The starting design is an antibody Fv that sits across the helices of a bacterial DUF1311 domain-containing protein.

Target: MAIFSCLSLFGQSVSKHPIDVELDRCLQDSSGQSTAGMRECTYAAMDAWDDAMNKTYVELMMALSPASQDSLRQAQRAWLVFRDSQFALNDQVYMNDLNGTMYHVMASYANMDVVKRRAEELRNMMEIVKLK

Starting design: VH: EVQLVESGGGLVQPGGSLRLSCAASGFTVYDSAINWVRQAPGKGLEWVSYIFARFGIIYYADSVKGRFTISRDNAKNSLYLQMNSLRAEDTAVYYCARGLRYRHRTRVLDHWGQGTLVTVSS VL: DIQLTQSPSSLSASVGDRVTITCQASQDIVSYLNWYQQKPGKAPKLLIYDASTLHTGVPSRFSGSGSGTDFTFTISSLQPEDIATYYCQQSYLTWLVTFGGGTKVEIK

Here is the predicted structure of the unmutated complex.
């Protein structure tokens, strides 16, 4: 109650991430008016999230103790294996088990979201580390 | 057909400047990840810089950071590499290359230009 | 920085020979290692990405394997047109890409 009121009273808002803004613009362009174009826009945004994730990973490595660096390295290695397996699952379900070109667009979004979520996880940790 | 054509190479004295161009056809530079890679005579490959223009992402190798700047001209579907404060060790063939699409491997370079030679000599 | 050490720096082999080139990374790069071929006077050409994936249009005599820090590139039966310098390249640190020193392959 007080926590919810505090956020509202101070006018805090969550700005849309620049990558999300440019994804929306890509989807509104004439190239984004087809299912192929939607997939292209979504995979381009995924590449941008991958770059954001890697930048934050390097920032964390520079800020963390050696023992924490080892833990992050192992977590990221495991996440990369998970990512590729999850991509394979998403592609199989949306492009082979389901029928229709709109499901191929859903596959691209599901794959992008895997990378976006990881970028957000690492960013959240970096923001906490900065408060120390 | 995907093509990349570099131009603007030449002979320049140390401390001088030169601007290289990378003209693309068959795809849009704005929506693609593009890399600059150089090769000194008789030496190996060295990555120089990366740009993904739509998302405002630019990286430079430490060896060129602060001296080289990437810009673009969307109307000409071209990138430029402005090289300032040139040194003898910048002598190389300079390539622009496109990253692999749809595999999230923007540093895996599947299309290369023919290269343009930059010679920095006193 | 991730350093890539290629071995050997050069080799000579006969047509039909099996050729093996190694690439060792200074730290674990999972499978984010790529192989390029460069013929004299030409731009590099992508052969293999992600350690073992053959790029479209590349002959099946080329292959790659490995993960972690140790990677291998193989030409199963060397052909005259395979005279080139071969480079490994890591794409694990996407803001700081690095290449190996190259391996020059010649025909005896």

Every structure and outcome here is a computed prediction, untested by experiment. HC and LC mark the binder's heavy and light chains, each numbered sequentially.

CDR-H2 lays HC Phe55 on a largely nonpolar patch and pairs HC Arg54 with acidic side chains. CDR-H3 reaches toward target Tyr43, Met46 and Phe87, while the light chain rests against target Val58, Arg77 and Leu80. Each trial is built on, and compared with, the best design so far, called the template.

Q: HC Arg54 lies against target Glu22 and Cys26 and forms salt bridges with Glu22 and Asp29, while HC Arg105 sits near the like-charged target Arg83. How does HC R54K/R105K alter the interaction?

A: It is predicted to be greatly diminished. No reliable pose emerges although both charges are conserved, suggesting that arginine's reach or hydrogen-bonding geometry matters at one or both sites.

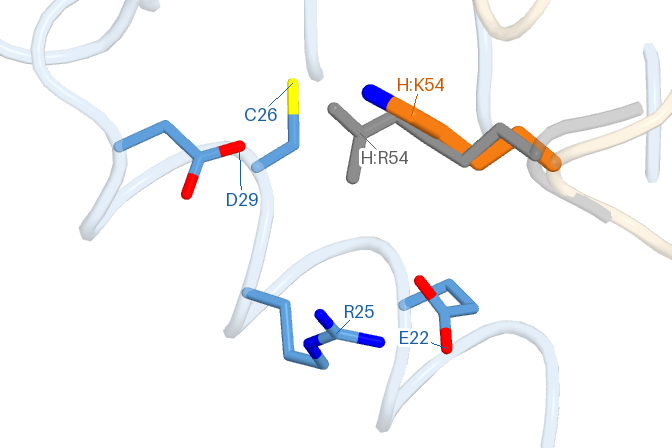
HC R54K, overlaid on the template's pose near target Glu22 and Asp29, with the old side chain gray, the new one orange and target residues blue. Each close-up shows one of several predicted models, with close polar atoms joined by dashes; some don't hold up in repeat predictions, and the text doesn't count them.

Q: HC Phe52 touches target Ala44 and Asp47, and HC Tyr102 touches target Tyr43 and hydrogen-bonds to Glu40. Would HC F52Y/Y102F outcompete the template?

A: Plausibly not; they look evenly matched in the prediction, so the template stays. HC Tyr52 keeps target Ala44 and HC Phe102 keeps target Tyr43, and the bond to Glu40 seems dispensable.

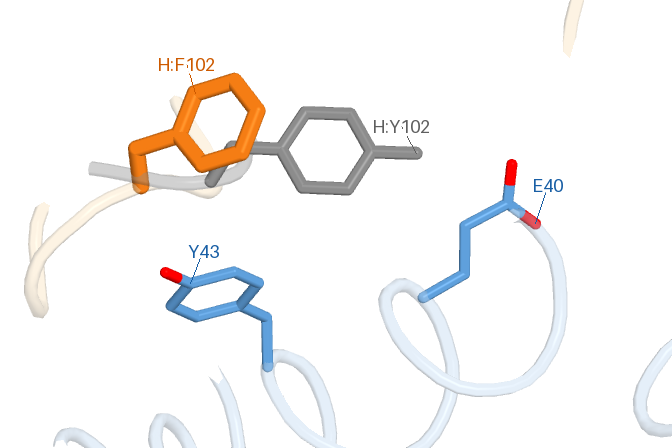
HC Y102F beside target Glu40 and Tyr43.

Q: HC Arg54 pairs with target Glu22 and Asp29, and LC Thr94 hydrogen-bonds to target Asn54. Is HC R54N/LC T94V worth making?

A: Probably not; binding is predicted to fall sharply. The variant cannot be placed with confidence. Losing the charge, the hydroxyl or both could be responsible.

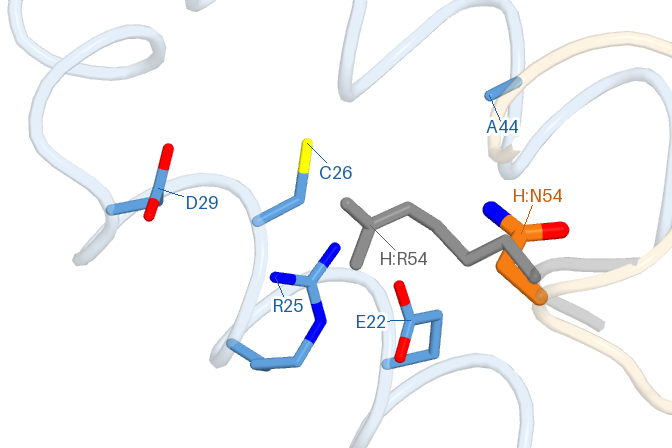
HC R54N near target Glu22, Cys26 and Asp29.

Q: LC Val30 leans on target Arg77, and LC Trp95 on target Val58. Is LC V30L/W95F a stronger or weaker binder than the template?

A: Neither; it is modelled as about on par and is not kept. LC Leu30 shifts to target Leu80, while LC Phe95 still reaches target Val58, apparently trading like for like.

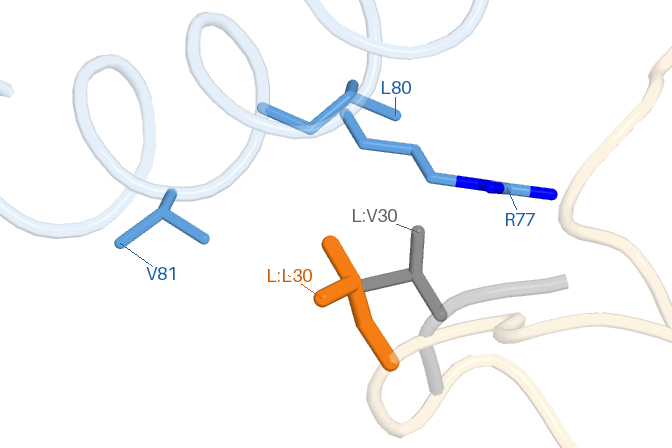
LC V30L beside target Arg77, Leu80 and Val81.

Q: LC Asp28 rests against target Arg77 in a salt bridge. Is it true, as a colleague thinks, that LC D28W binds more poorly?

A: No, predicted binding is comparable, and the template is unchanged. LC Trp28 lies against target Arg77, so ring packing may stand in for the salt bridge. Elsewhere, HC Tyr102 lets go of target Glu40 and Tyr43.

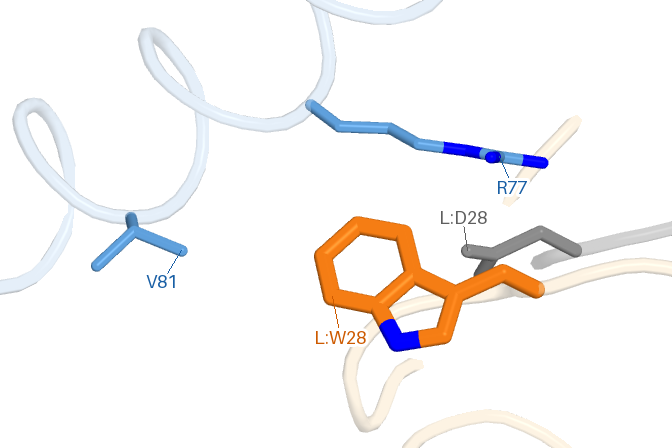
LC D28W beside target Arg77 and Val81.

Q: HC Ile57 contacts target Ala48 and Asp51, along the loop from the salt bridges of HC Arg54. What does HC R54Y/I57M do to the interaction?

A: The computed interaction is much diminished, with no dependable pose. Tyrosine cannot form those salt bridges, a likely cost, though the flexible methionine may contribute.

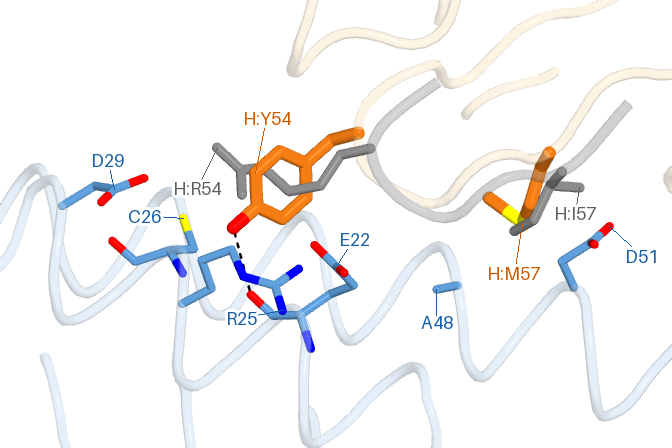
HC R54Y/I57M with target Glu22, Asp29, Ala48 and Asp51.

Q: HC His104 touches target Met46 and Phe87 and hydrogen-bonds to Asp47, while HC Arg54 holds target Glu22 and Asp29. Would HC R54W/H104Y outcompete the template?

A: No, it would be expected to lose. Its pose is uncertain, so lost charge pairing and crowding by the larger rings remain only possible reasons.

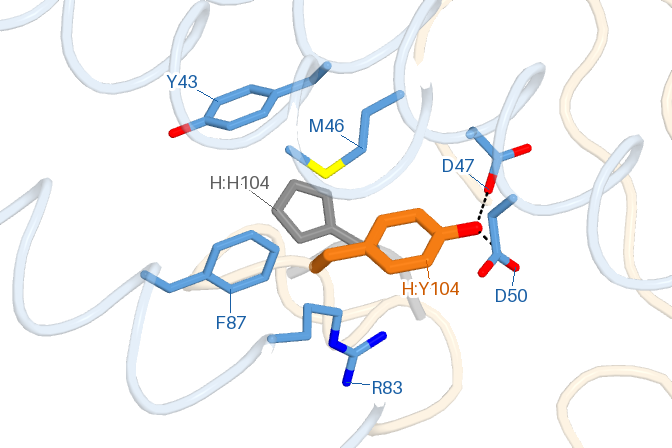
HC H104Y among target Met46, Asp47 and Phe87.

Q: LC Val30 meets target Arg77, and the hydroxyl-bearing LC Thr94 bonds to target Asn54. Is LC V30I/T94S worth a try?

A: Probably, yes. A gain in binding is predicted, and this becomes the template. LC Ile30 spans target Arg77 and Leu80, and LC Ser94 hydrogen-bonds to target Asp50, Asp51 and Asn54. Added nonpolar contact and a less hindered hydroxyl may both help, but neither substitution is tested alone.

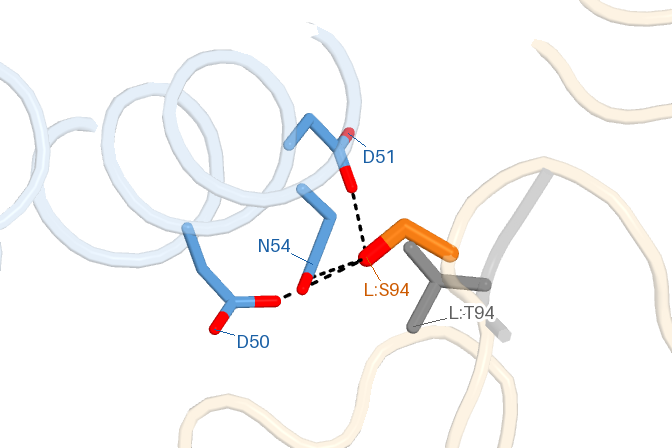
LC T94S with target Asp50, Asp51 and Asn54.

Q: HC Tyr30 only grazes target Glu22, and LC Tyr92 covers target Leu80. Is HC Y30D/LC Y92E stronger or weaker?

A: Neither; it is predicted to be about level and is set aside. HC Asp30 finds no lasting partner. LC Glu92 exchanges the ring's packing for a salt bridge to target Arg83, perhaps an even trade.

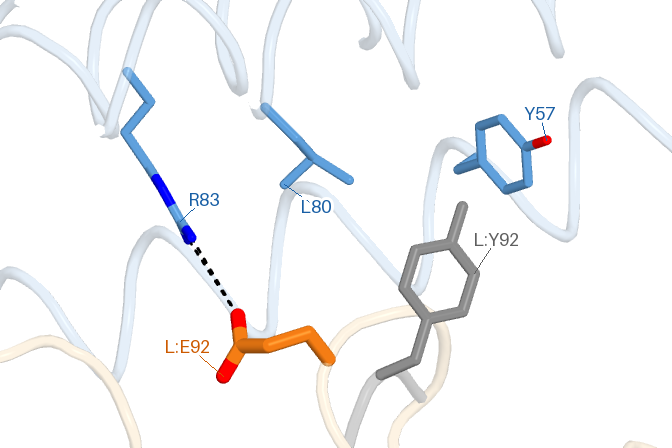
LC Y92E with target Tyr57, Leu80 and Arg83.

Q: In this template, HC Arg54 touches target Cys26 and pairs with Asp29, and HC Tyr102 rests on target Tyr43. Is a colleague right that HC R54E/Y102S binds more poorly?

A: Yes, far more poorly by the prediction, and no trustworthy pose appears. Glutamate would face acidic target residues, so repulsion is likely, and serine also gives up the ring contact.

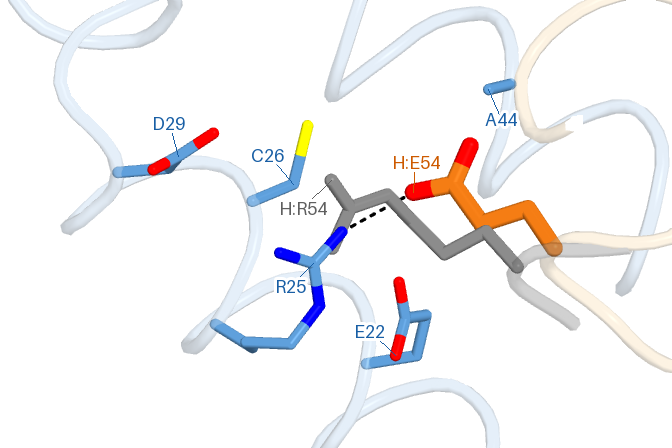
HC R54E near target Glu22, Arg25, Cys26 and Asp29.

Q: HC Phe55 nestles among target Ile19, Glu22, Ala44, Ala45 and Ala48, and LC Ile30 lies on target Arg77 and Leu80. How does HC F55V/LC I30K alter the interaction?

A: It is predicted to be severely diminished, leaving the binder's placement unsure. Valine is probably too small to cover the patch, and lysine would bring positive charge toward target Arg77. Either could explain the loss.

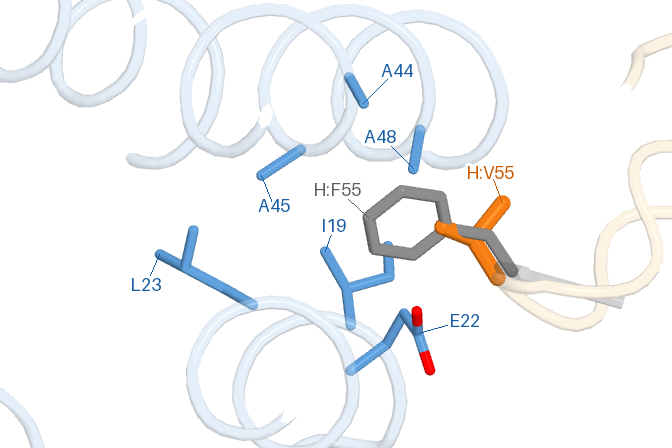
HC F55V among target Ile19, Ala44, Ala45 and Ala48.

Q: HC His104 now sits against target Met46, Arg83 and Phe87. Would HC H104L outcompete the template?

A: Yes, the prediction suggests it would, and the substitution is carried forward. HC Leu104 keeps those neighbours, adds target Asp50 and bonds through its backbone to target Asp47. Next door, HC Arg103 gains packing against target Tyr43 and Met46. This single change earns the credit, probably because leucine suits the greasy methionine and phenylalanine better than polar histidine does.

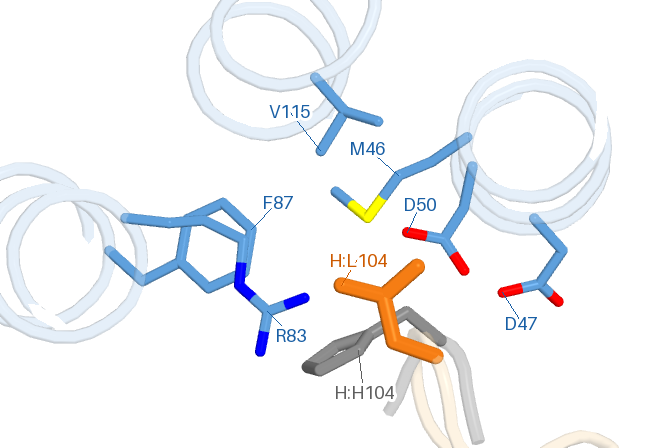
HC H104L among target Met46, Asp50, Arg83 and Phe87.

Q: HC Arg103 contacts target Tyr43, Met46 and Phe87 and forms a salt bridge with Asp91, while HC Leu104 fills the site just described. Is HC R103I/L104I worthwhile?

A: Probably not; binding is predicted to fall. HC Ile103 makes no lasting contact. HC Ile104 reaches target Val115 but loses Arg83 and the bond to Asp47. Losing the contacts of HC Arg103 seems costly, though isoleucine's different branching may also matter.

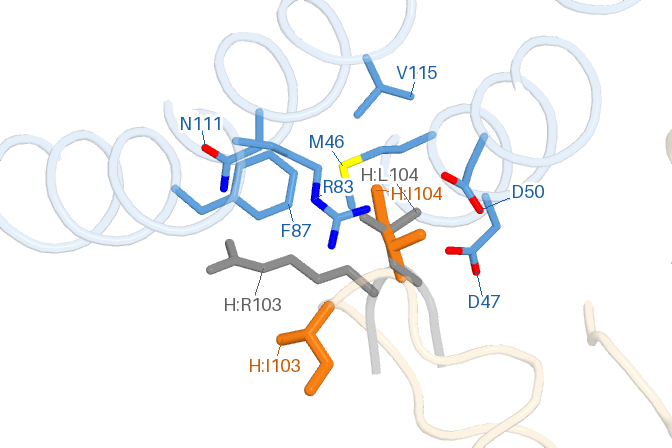
HC R103I/L104I with target Met46, Asp47, Phe87 and Val115.

Q: HC Leu104 lies among target Met46, Asp50, Arg83 and Phe87, and LC Tyr32 hydrogen-bonds to target Arg83 and Asp84. Is HC L104K/LC Y32Q stronger or weaker?

A: Much weaker, as modelled. HC Lys104 loses target Phe87 and puts its charge beside target Arg83, which LC Gln32 only brushes. Repulsion and missing hydrogen bonds plausibly combine.

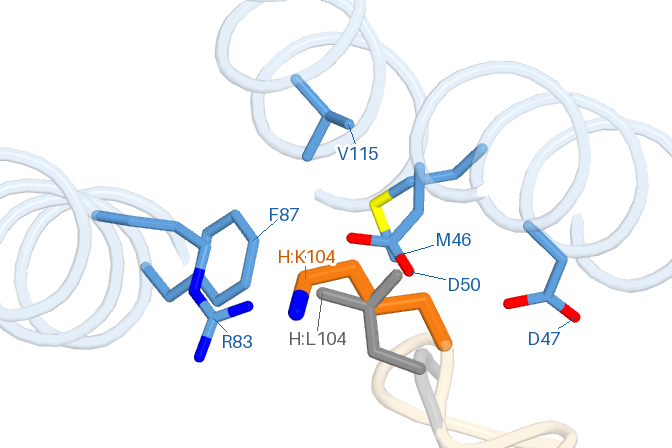
HC L104K among target Met46, Asp50, Arg83 and Phe87.

Q: HC Gly99 has no consistent target contact, while LC Trp95 lies across target Asn54, Tyr57 and Val58. Does HC G99L/LC W95A bind more poorly, as a colleague suspects?

A: No, it is predicted to bind more strongly and becomes the template. HC Leu99 still has no regular partner, and LC Ala95 touches target Asp51. HC Tyr50 gains a hydrogen bond to target Asp51, while HC Arg103 loses some packing. The loops may settle differently, but the contacts do not clearly explain the gain.

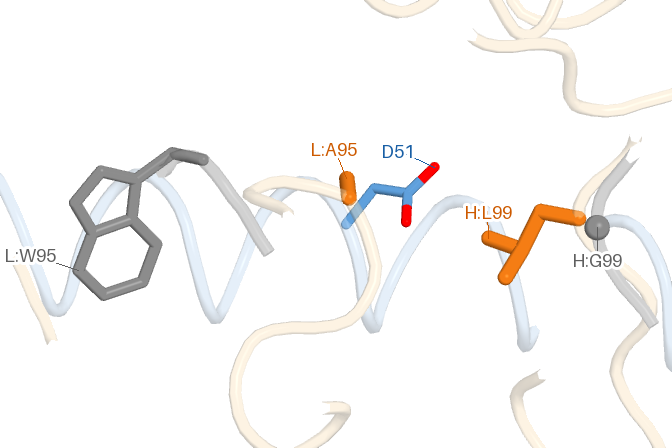
HC G99L/LC W95A with target Asp51, the earlier binder overlaid on the new pose.

The best design overall carries HC G99L/H104L and LC V30I/T94S/W95A. It is predicted to bind far better than the start, with a confidently modelled interface.

Final design: VH: EVQLVESGGGLVQPGGSLRLSCAASGFTVYDSAINWVRQAPGKGLEWVSYIFARFGIIYYADSVKGRFTISRDNAKNSLYLQMNSLRAEDTAVYYCARLLRYRLRTRVLDHWGQGTLVTVSS VL: DIQLTQSPSSLSASVGDRVTITCQASQDIISYLNWYQQKPGKAPKLLIYDASTLHTGVPSRFSGSGSGTDFTFTISSLQPEDIATYYCQQSYLSALVTFGGGTKVEIK

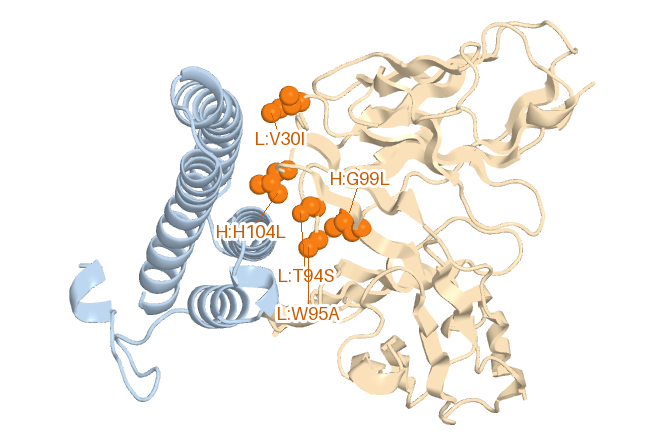
The final complex, with the target pale blue, the binder pale orange and side chains that differ from the start as orange spheres.

For this target, the predictions favor arginine at HC 54, facing target Asp29, and a broad nonpolar ring at HC 55, over target Ile19 and the nearby alanines. Every variant lacking that arginine fares worse, even with lysine, although neither position is ever changed alone. In CDR-H3, the clearest preference is leucine at HC 104, by target Met46, with arginine at HC 103 reaching target Tyr43 and Asp91.

On the light chain, they favor isoleucine at LC 30 against target Arg77 and Leu80, tyrosine at LC 32 bonding to target Arg83, and a small hydroxyl side chain at LC 94 near target Asp50. Alanine at LC 95 does well together with leucine at HC 99. All of these rest on paired substitutions.

HC 30, 52 and 102 and LC 28 and 92 tolerate some change. The predictions argue against shrinking HC Phe55 and against introducing like charges, whether an acid at HC 54 or a lysine at HC 104 or LC 30, beside the target's arginines.